# Mutation by mutation: a minibinder for a phage minor tail protein

The starting design is a 63-residue minibinder that lays its fourth strand alongside a strand of its target, a phage minor tail protein from Microbulbifer.

Target sequence: MPNINYTPTRELVDGSIGSISFLATKCNRTPKPVGKEHIALSGNTESVLYRRELEWQISVSPFSEEQLQLWREFEASCTNGEAFELDTSDLPGGKAITVCRLKRSSFREMRHGAYEFYVSFTAIEA

Starting design: GFEVEYDIRYRDPYVGKERIKRYRLRYDEKKNILYFWVDFIDIIDGKEIKEMQVTFKIPLPNN

Structure prediction before any mutation:
């Protein structure tokens, strides 16, 4: 199962936290081409690919309220631009360390029943 | 230095599955730092699945 490793570079609410690691239960890769398309005078479409940006759709196992503060610290840090590492080494063609950033506005905190929570978000490879 | 490990096993009534909360403590004499780990572990089909780990790094004051 893919894993996410976050080592804070800011002081968290609990300043003694040195790292947070968690398991991703869904980890879907989406290549995003970044480039330009334009139409020549002939009407033909021309395109230039500058790069491929890789996104990962991340979901985690449901958890109870006791872990919620840790998820909120992670979201707060990464919304402000802190990086984290994605470990996909157990997937075909995966890597042990891929530096990622949180896609802005992608983090969802979701509630199932009275006390069951889970999160989802999009990771962008740096 | 020293190292201690301690488990709490329980069935979480809200998530409806067996869980383990595992605590580990290690003292690094050279750096004078206490390292503390908390693992949140699900048990699925008799297997331990480490859902989350938090590491704490607690530098101790010098004499």
């Amino acid at each position: 199962m893919p894993n996410i490793n976050y080592t804070p570079t800011r002081e968290l609410v609990d300043g003694s936290i040195g790292s947070i690691s968690f398991l991703a239960t869904k980890c879907n890769r989406t290549p995003k081409p970044v480039g330009k398309e334009h139409i020549a005078l002939s009407g033909n479409t021309e395109s230039v690919l500058y790069r491929r940006e890789l996104e990962w759709q991340i979901s985690v196992s449901p958890f109870s309220e006791e872990q919620l503060q840790l998820w909120r610290e992670f979201e707060a840090s990464c919304t402000n631009g802190e990086a984290f590492e994605l470990d996909t080494s157990d997937l075909p063609g995966g890597k042990a360390i891929t530096v990622c950033r949180l896609k802005r506005s992608s983090f969802r905190e979701m509630r199932h029943g009275a006390y069951e929570f889970y999160v989802s978000f999009t990771a962008i490879e740096a | 230095g020293f190292e201690v490990e301690y488990d709490i096993r329980y069935r979480d009534p809200y998530v409806g599955k067996e869980r383990i909360k595992r605590y580990r403590l290690r003292y690094d004499e050279k750096k004078n730092i206490l390292y503390f780990w908390v693992d949140f572990i699900d048990i699925i089909d008799g297997k331990e699945i480490k859902e989350m780990q938090v590491t704490f790094k607690i530098p101790l004051p010098n004499n």

Binder residues E51, Q53, T55 and K57 form backbone hydrogen bonds along the target from S16 to L23. Between them, M52, V54 and F56 rest on a largely hydrophobic target surface that includes I17, F22, L70 and W71. Binder F40 leans on the target's helix at E66 and Q67, while binder Y14 reaches target Y115.

All structures and binding changes here are computed, not measured. Each design is made from, and compared with, the best so far, called the parent sequence. Mutations always refer to the binder.

## Design 1: F40A + F56A

Problem: Binder F40 sits against target E66 and Q67, and binder F56 against target S16 and I17. What happens when both become alanine?

Solution: Predicted binding is sharply reduced, and no reliable pose emerges. Losing so much aromatic surface is the likely cause, though neither ring can be singled out.

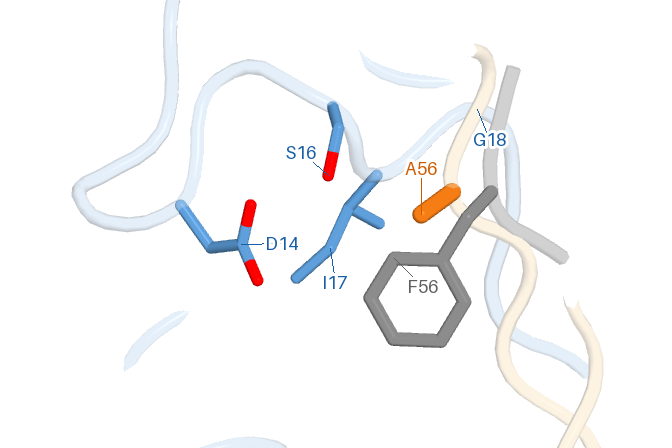
F56A overlaid on the parent's pose, with the old side chain gray, the new one orange and target D14, S16, I17 and G18 blue. Only one of the repeated predictions is pictured each time, with dashes for its possible hydrogen bonds; only those that persist from model to model count as bonds in the text.

## Design 2: F40G + K57S

Problem: Glycine replaces the F40 ring beside the target helix, and serine replaces K57, whose backbone pairs with target S16. How does binding respond?

Solution: The design underperforms badly in silico, and its placement is uncertain. Serine can make the same backbone bond, so suspicion falls on glycine, which offers no side chain and tends to destabilize strands.

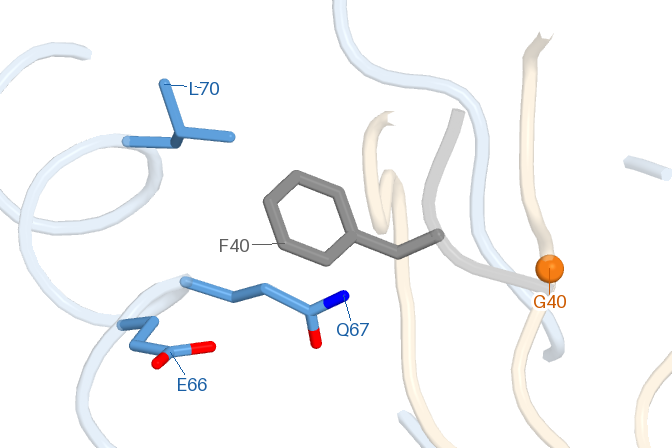
F40G beside target E66, Q67 and L70.

## Design 3: D12L + F40I

Problem: Binder D12, on the first strand, has no lasting target contact, while F40 meets target E66 and Q67. What do aliphatic side chains do here?

Solution: They are predicted to diminish binding greatly, leaving no clear pose. Isoleucine may be a poor substitute for a flat ring, but D12L could also contribute.

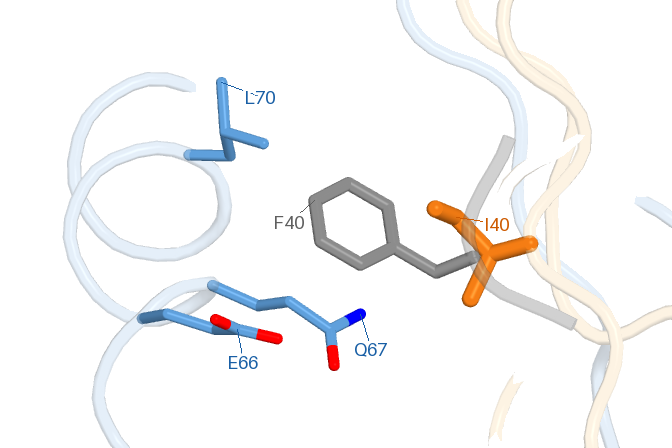
F40I overlaid on the parent's pose near target E66, Q67 and L70.

## Design 4: M52K

Problem: Binder M52 nestles among target F22, Q67, L70 and W71. Can lysine, also long and flexible, take its place?

Solution: Predicted binding is drastically reduced. No convincing complex forms, probably because burying a charge among these mostly nonpolar residues is costly.

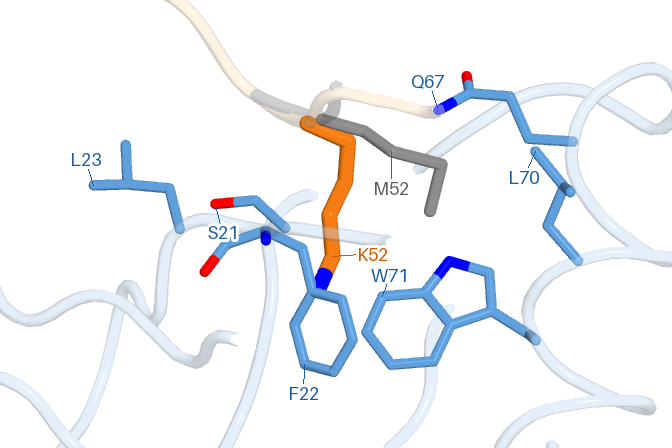
M52K superimposed on the parent's pose among target F22, Q67, L70 and W71.

## Design 5: K21Y + F56T

Problem: Binder K21, on the second strand, grazes target E66, and binder F56 covers target S16 and I17. What if they become tyrosine and threonine?

Solution: The pair strongly underperforms in silico, with no dependable pose. Threonine may be too short to cover target I17, although the effect of K21Y cannot be separated.

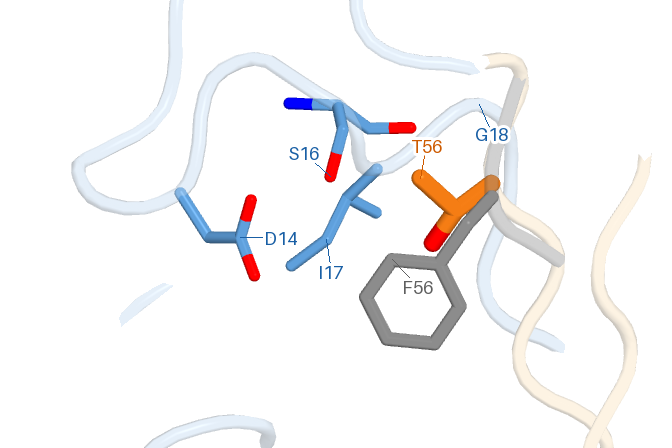
F56T overlaid on the parent's pose near target S16 and I17.

## Design 6: Q53T + I58Q

Problem: On the fourth strand, Q53 pairs its backbone with target S21, and I58 brushes target S16. Do threonine and glutamine make a difference?

Solution: Predicted binding is essentially unchanged, and the parent sequence stays. Both contacts persist, and binder F40 also reaches target L70. The tolerance plausibly reflects how little either side chain touches the target.

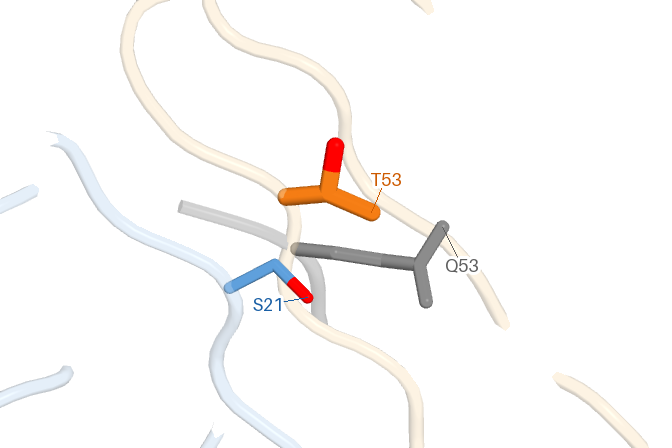
Q53T beside target S21.

## Design 7: F56N

Problem: How does asparagine compare with the F56 ring against target S16 and I17?

Solution: It is predicted to diminish binding, and the pose becomes uncertain. This single mutation suggests that a small polar group cannot replace the ring's packing.

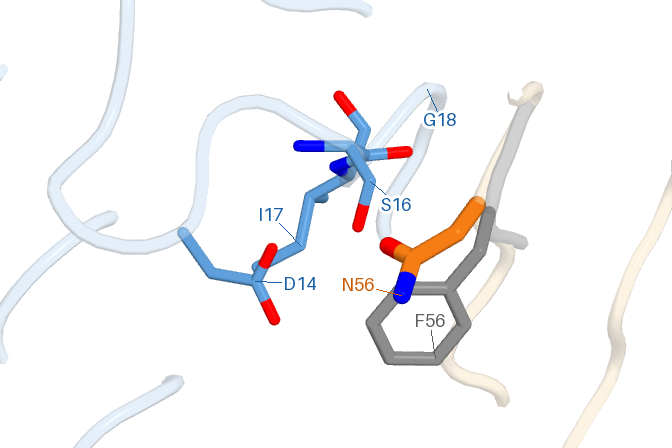
F56N superimposed on the parent's pose near target S16 and I17.

## Design 8: V54Y

Problem: Binder V54, midway along the pairing strand, touches target I17 and L70. What does tyrosine do there?

Solution: Predicted binding is reduced. No trustworthy pose remains, perhaps because the bulky ring crowds a space suited to valine and pushes the paired strands apart.

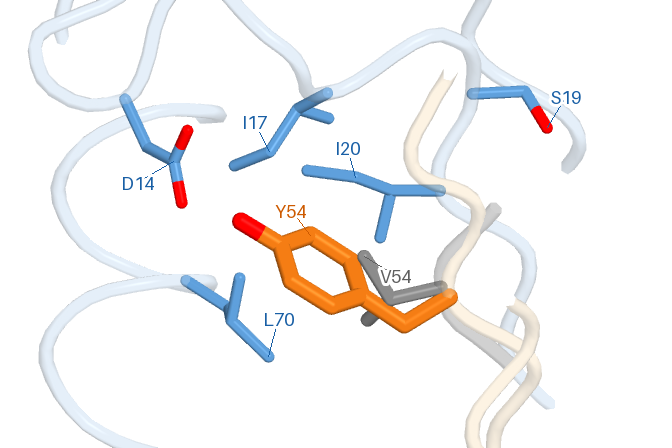
V54Y overlaid on the parent's pose among target I17, I20 and L70.

## Design 9: D12A + D42L

Problem: Binder D12 makes no consistent contact, and D42, on the third strand, only skims target S61. What follows when they become alanine and leucine?

Solution: The design underperforms by a wide margin in silico and has no settled pose. The interface contacts do not explain this.

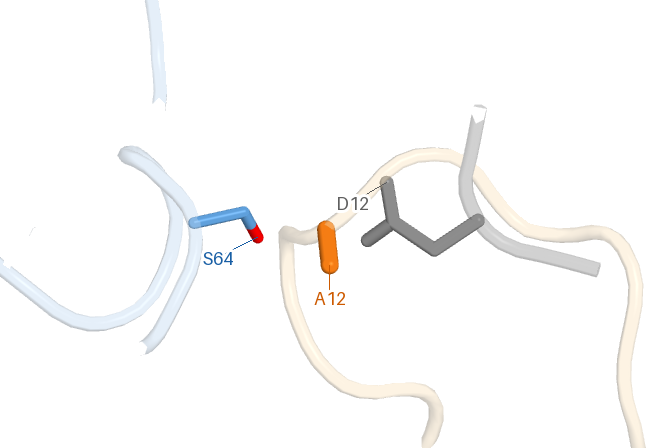
D12A overlaid on the parent's pose, with target S64.

## Design 10: F56W

Problem: Binder F56 lies on target S16 and I17. How does the larger tryptophan fare?

Solution: Predicted binding is about the same, so the mutation is not kept. W56 retains those contacts and adds packing and a hydrogen bond with target D14. Binder V54 gains target I20, but binder T55 loses a hydrogen bond to target S19, so the changes may cancel.

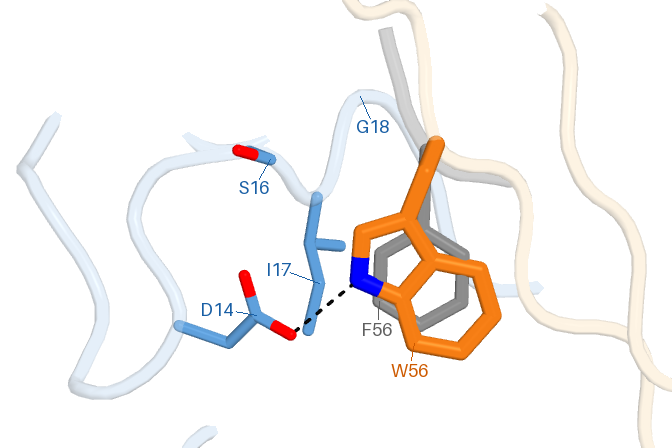
F56W against target D14, S16 and I17.

## Design 11: F40E + I41F

Problem: Binder F40 rests on target E66 and Q67, while its neighbor I41 has no regular contact. What if they become glutamate and phenylalanine?

Solution: This design underperforms in silico and cannot be placed reliably. Glutamate may be repelled by target E66, and the new ring probably points toward the sheet's other face.

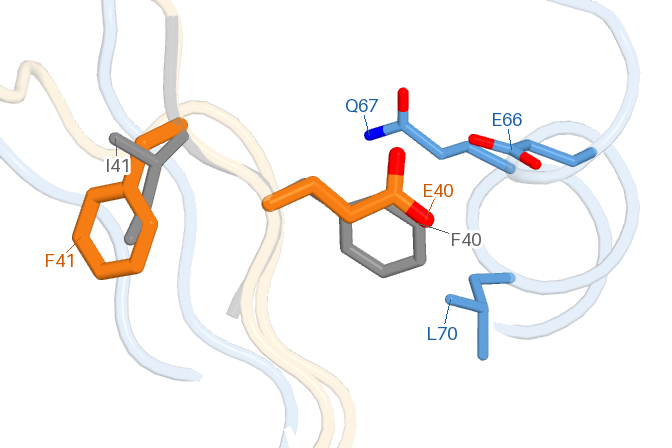
F40E + I41F superimposed on the parent's pose near target E66, Q67 and L70.

## Design 12: F56Y

Problem: Tyrosine adds a hydroxyl to the F56 ring over target S16 and I17. Does it matter?

Solution: Predicted binding is improved, and F56Y enters the parent sequence. Y56 touches the same residues, so the contacts leave the gain unexplained. A ring with a polar tip may suit this partly polar target loop.

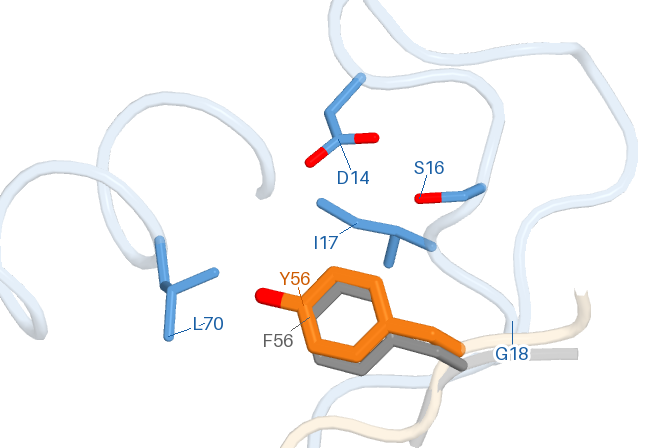
F56Y near target D14, S16, I17 and L70.

## Design 13: F40L

Problem: In the new parent sequence, F40 spans target E66, Q67 and L70. How does leucine compare?

Solution: The mutation is predicted to diminish binding. L40 keeps only target Q67, suggesting that covering this helix takes a broad ring as well as hydrophobicity.

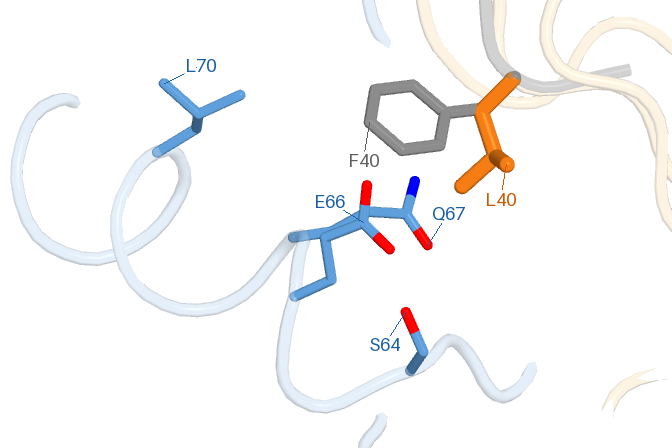
F40L beside target E66, Q67 and L70.

## Design 14: K21N + M52Y

Problem: Binder K21 now forms a salt bridge with target E66, and binder M52 sits among target F22, Q67, L70 and W71. What do asparagine and tyrosine bring?

Solution: Predicted binding is greatly reduced, with no well-defined complex. Asparagine cannot form the salt bridge and tyrosine may overfill the pocket; either could be responsible.

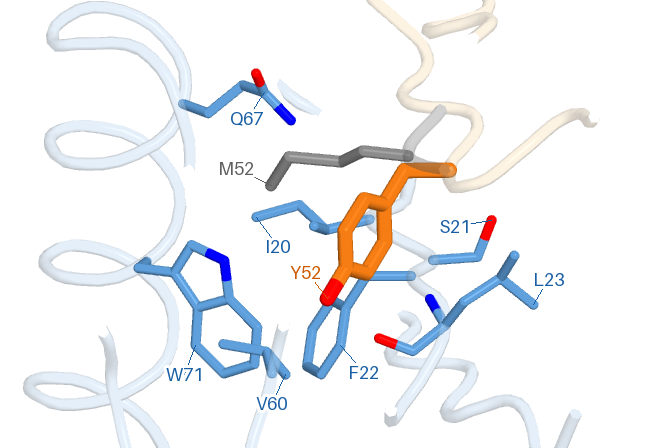
M52Y overlaid on the parent's pose among target I20, F22, Q67 and W71.

## Design 15: Y14K + K50R

Problem: Binder loop residue Y14 leans on target Y115, and binder K50 lightly touches target L23. What happens with lysine and arginine, respectively?

Solution: The design outperforms the parent sequence in silico, and both mutations carry forward. K14 still meets target Y115, while R50 brushes target N3, S21 and L23. Binder M52 and Y56 gain target I20 and D14, respectively, but V54 leaves target L70 and T55 loses a hydrogen bond to target S19. The benefit may come from a small shift in seating.

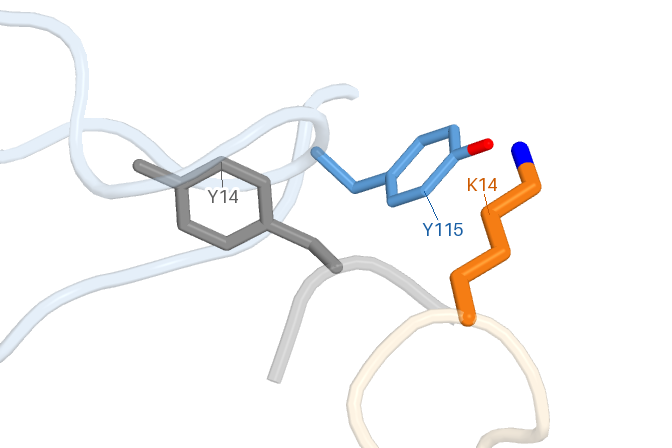
Y14K beside target Y115, with the previous binder overlaid on the new pose.

## Design 16: R50M + Q53N

Problem: Binder R50 skims target N3, S21 and L23, and binder Q53 pairs with target S21. How do methionine and asparagine perform?

Solution: Predicted binding is reduced. N53 keeps the backbone bond, and M50 grazes only target L23. Packing elsewhere shifts toward target L70 and W71 and away from I20 and D14. That shift, or asparagine's weak preference for strands, may be the cost.

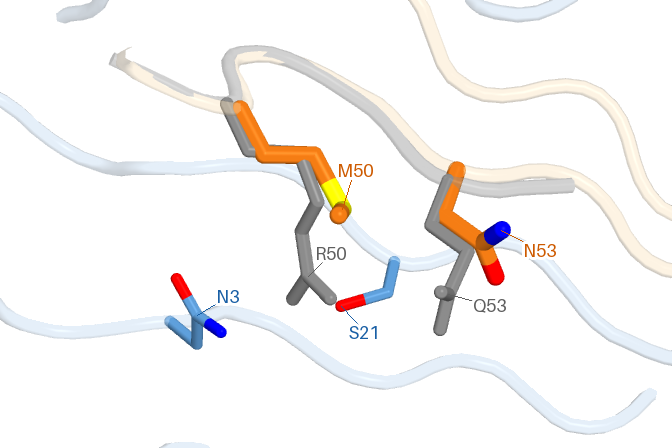
R50M + Q53N near target N3 and S21.

## Design 17: Y56R

Problem: Binder Y56 covers target D14, S16 and I17. What does arginine do beside that aspartate?

Solution: It underperforms in silico. R56 forms a salt bridge with target D14, hydrogen bonds to S16 and still lies against S16 and I17, so the contacts alone do not explain the drop. Exposed polar bonds may be worth less than a rigid ring.

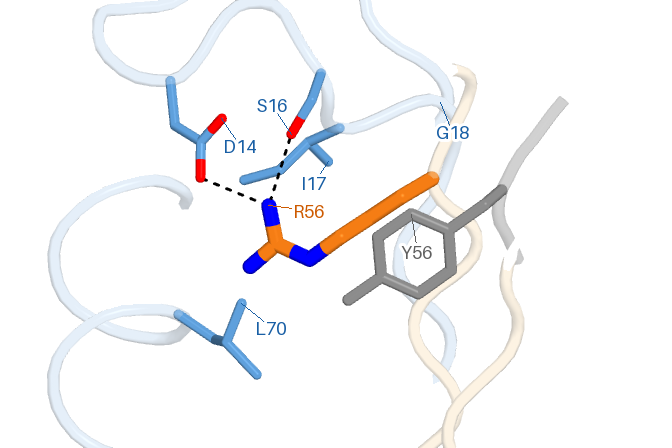
Y56R against target D14, S16 and I17.

## Design 18: E51L + K57L

Problem: Binder E51 and K57 pair through their backbones with target L23 and S16, respectively. What if both become leucine?

Solution: The pair is predicted to boost binding greatly and joins the parent sequence. Both backbone bonds remain and L57 adds packing against target G18, although binder D42 now lies near the like-charged target E116. The leucines may steady the strand or shield its hydrogen bonds from water; neither is tested alone.

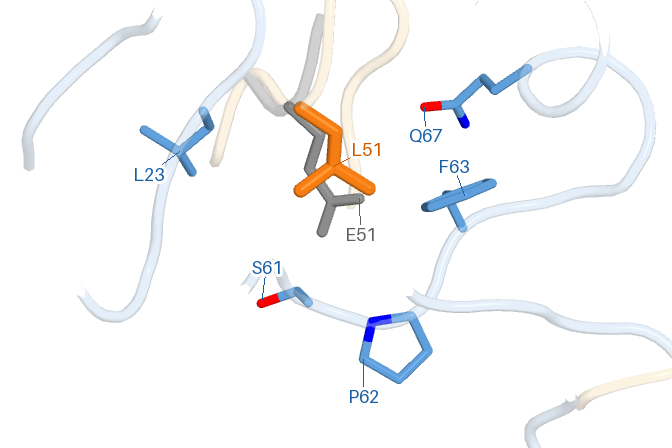
E51L near target L23, P62, F63 and Q67.

## Design 19: M52E + L57N

Problem: Binder M52 contacts target I20, F22, Q67 and L70, while binder L57 pairs with target S16 and rests on G18. How do glutamate and asparagine fare?

Solution: Predicted binding is severely reduced, and no credible pose appears. As with M52K, a buried charge is the likely problem, perhaps compounded by losing the leucine.

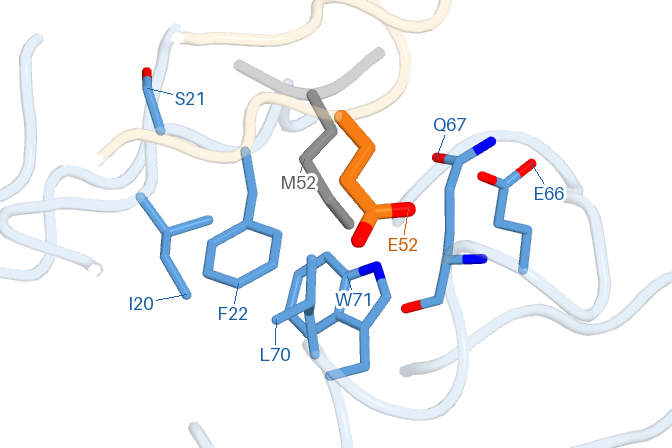
M52E overlaid on the parent's pose among target I20, F22, Q67 and L70.

## The best design: Y14K + K50R + E51L + F56Y + K57L

Design 18 ranks highest, far outperforming the start in silico, and its interface is predicted with confidence.

Final sequence: GFEVEYDIRYRDPKVGKERIKRYRLRYDEKKNILYFWVDFIDIIDGKEIRLMQVTYLIPLPNN

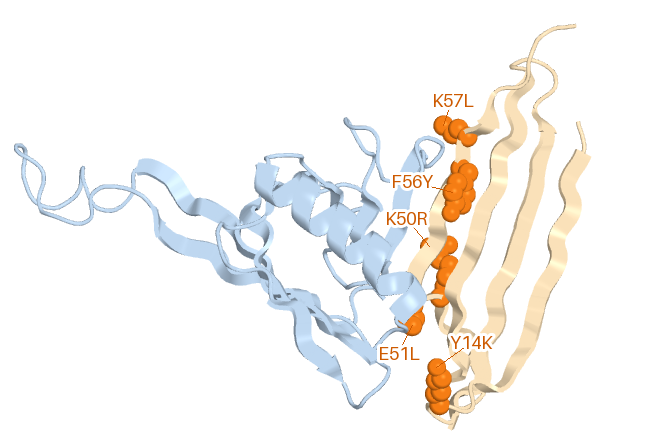
The final complex, with the target pale blue, the binder pale orange and side chains that differ from the start as orange spheres.

## What this target wants from a binder

The predictions favor a strand that pairs with the target's S16 to L23 stretch through binder positions 51, 53, 55 and 57. Leucines at 51 and 57, taken together, beat the charged originals, and glutamine or threonine suits 53.

For packing, they favor methionine at binder position 52, compact valine at 54, an aromatic ring at 56 (preferably tyrosine) and phenylalanine at 40 against the target helix. Around this core, the modelled binder pairs K17 and R19 with target E116, and K21 with target E66. Binder K14 and R50 are favored as a pair.

The predictions argue against charge at 52, a bulky ring at 54, small or nonaromatic residues at 56, and giving up the ring at 40. Binder D12 also deserves caution: it has no steady contact with the target, yet both designs that replace it, each alongside another mutation, lose much of their predicted binding.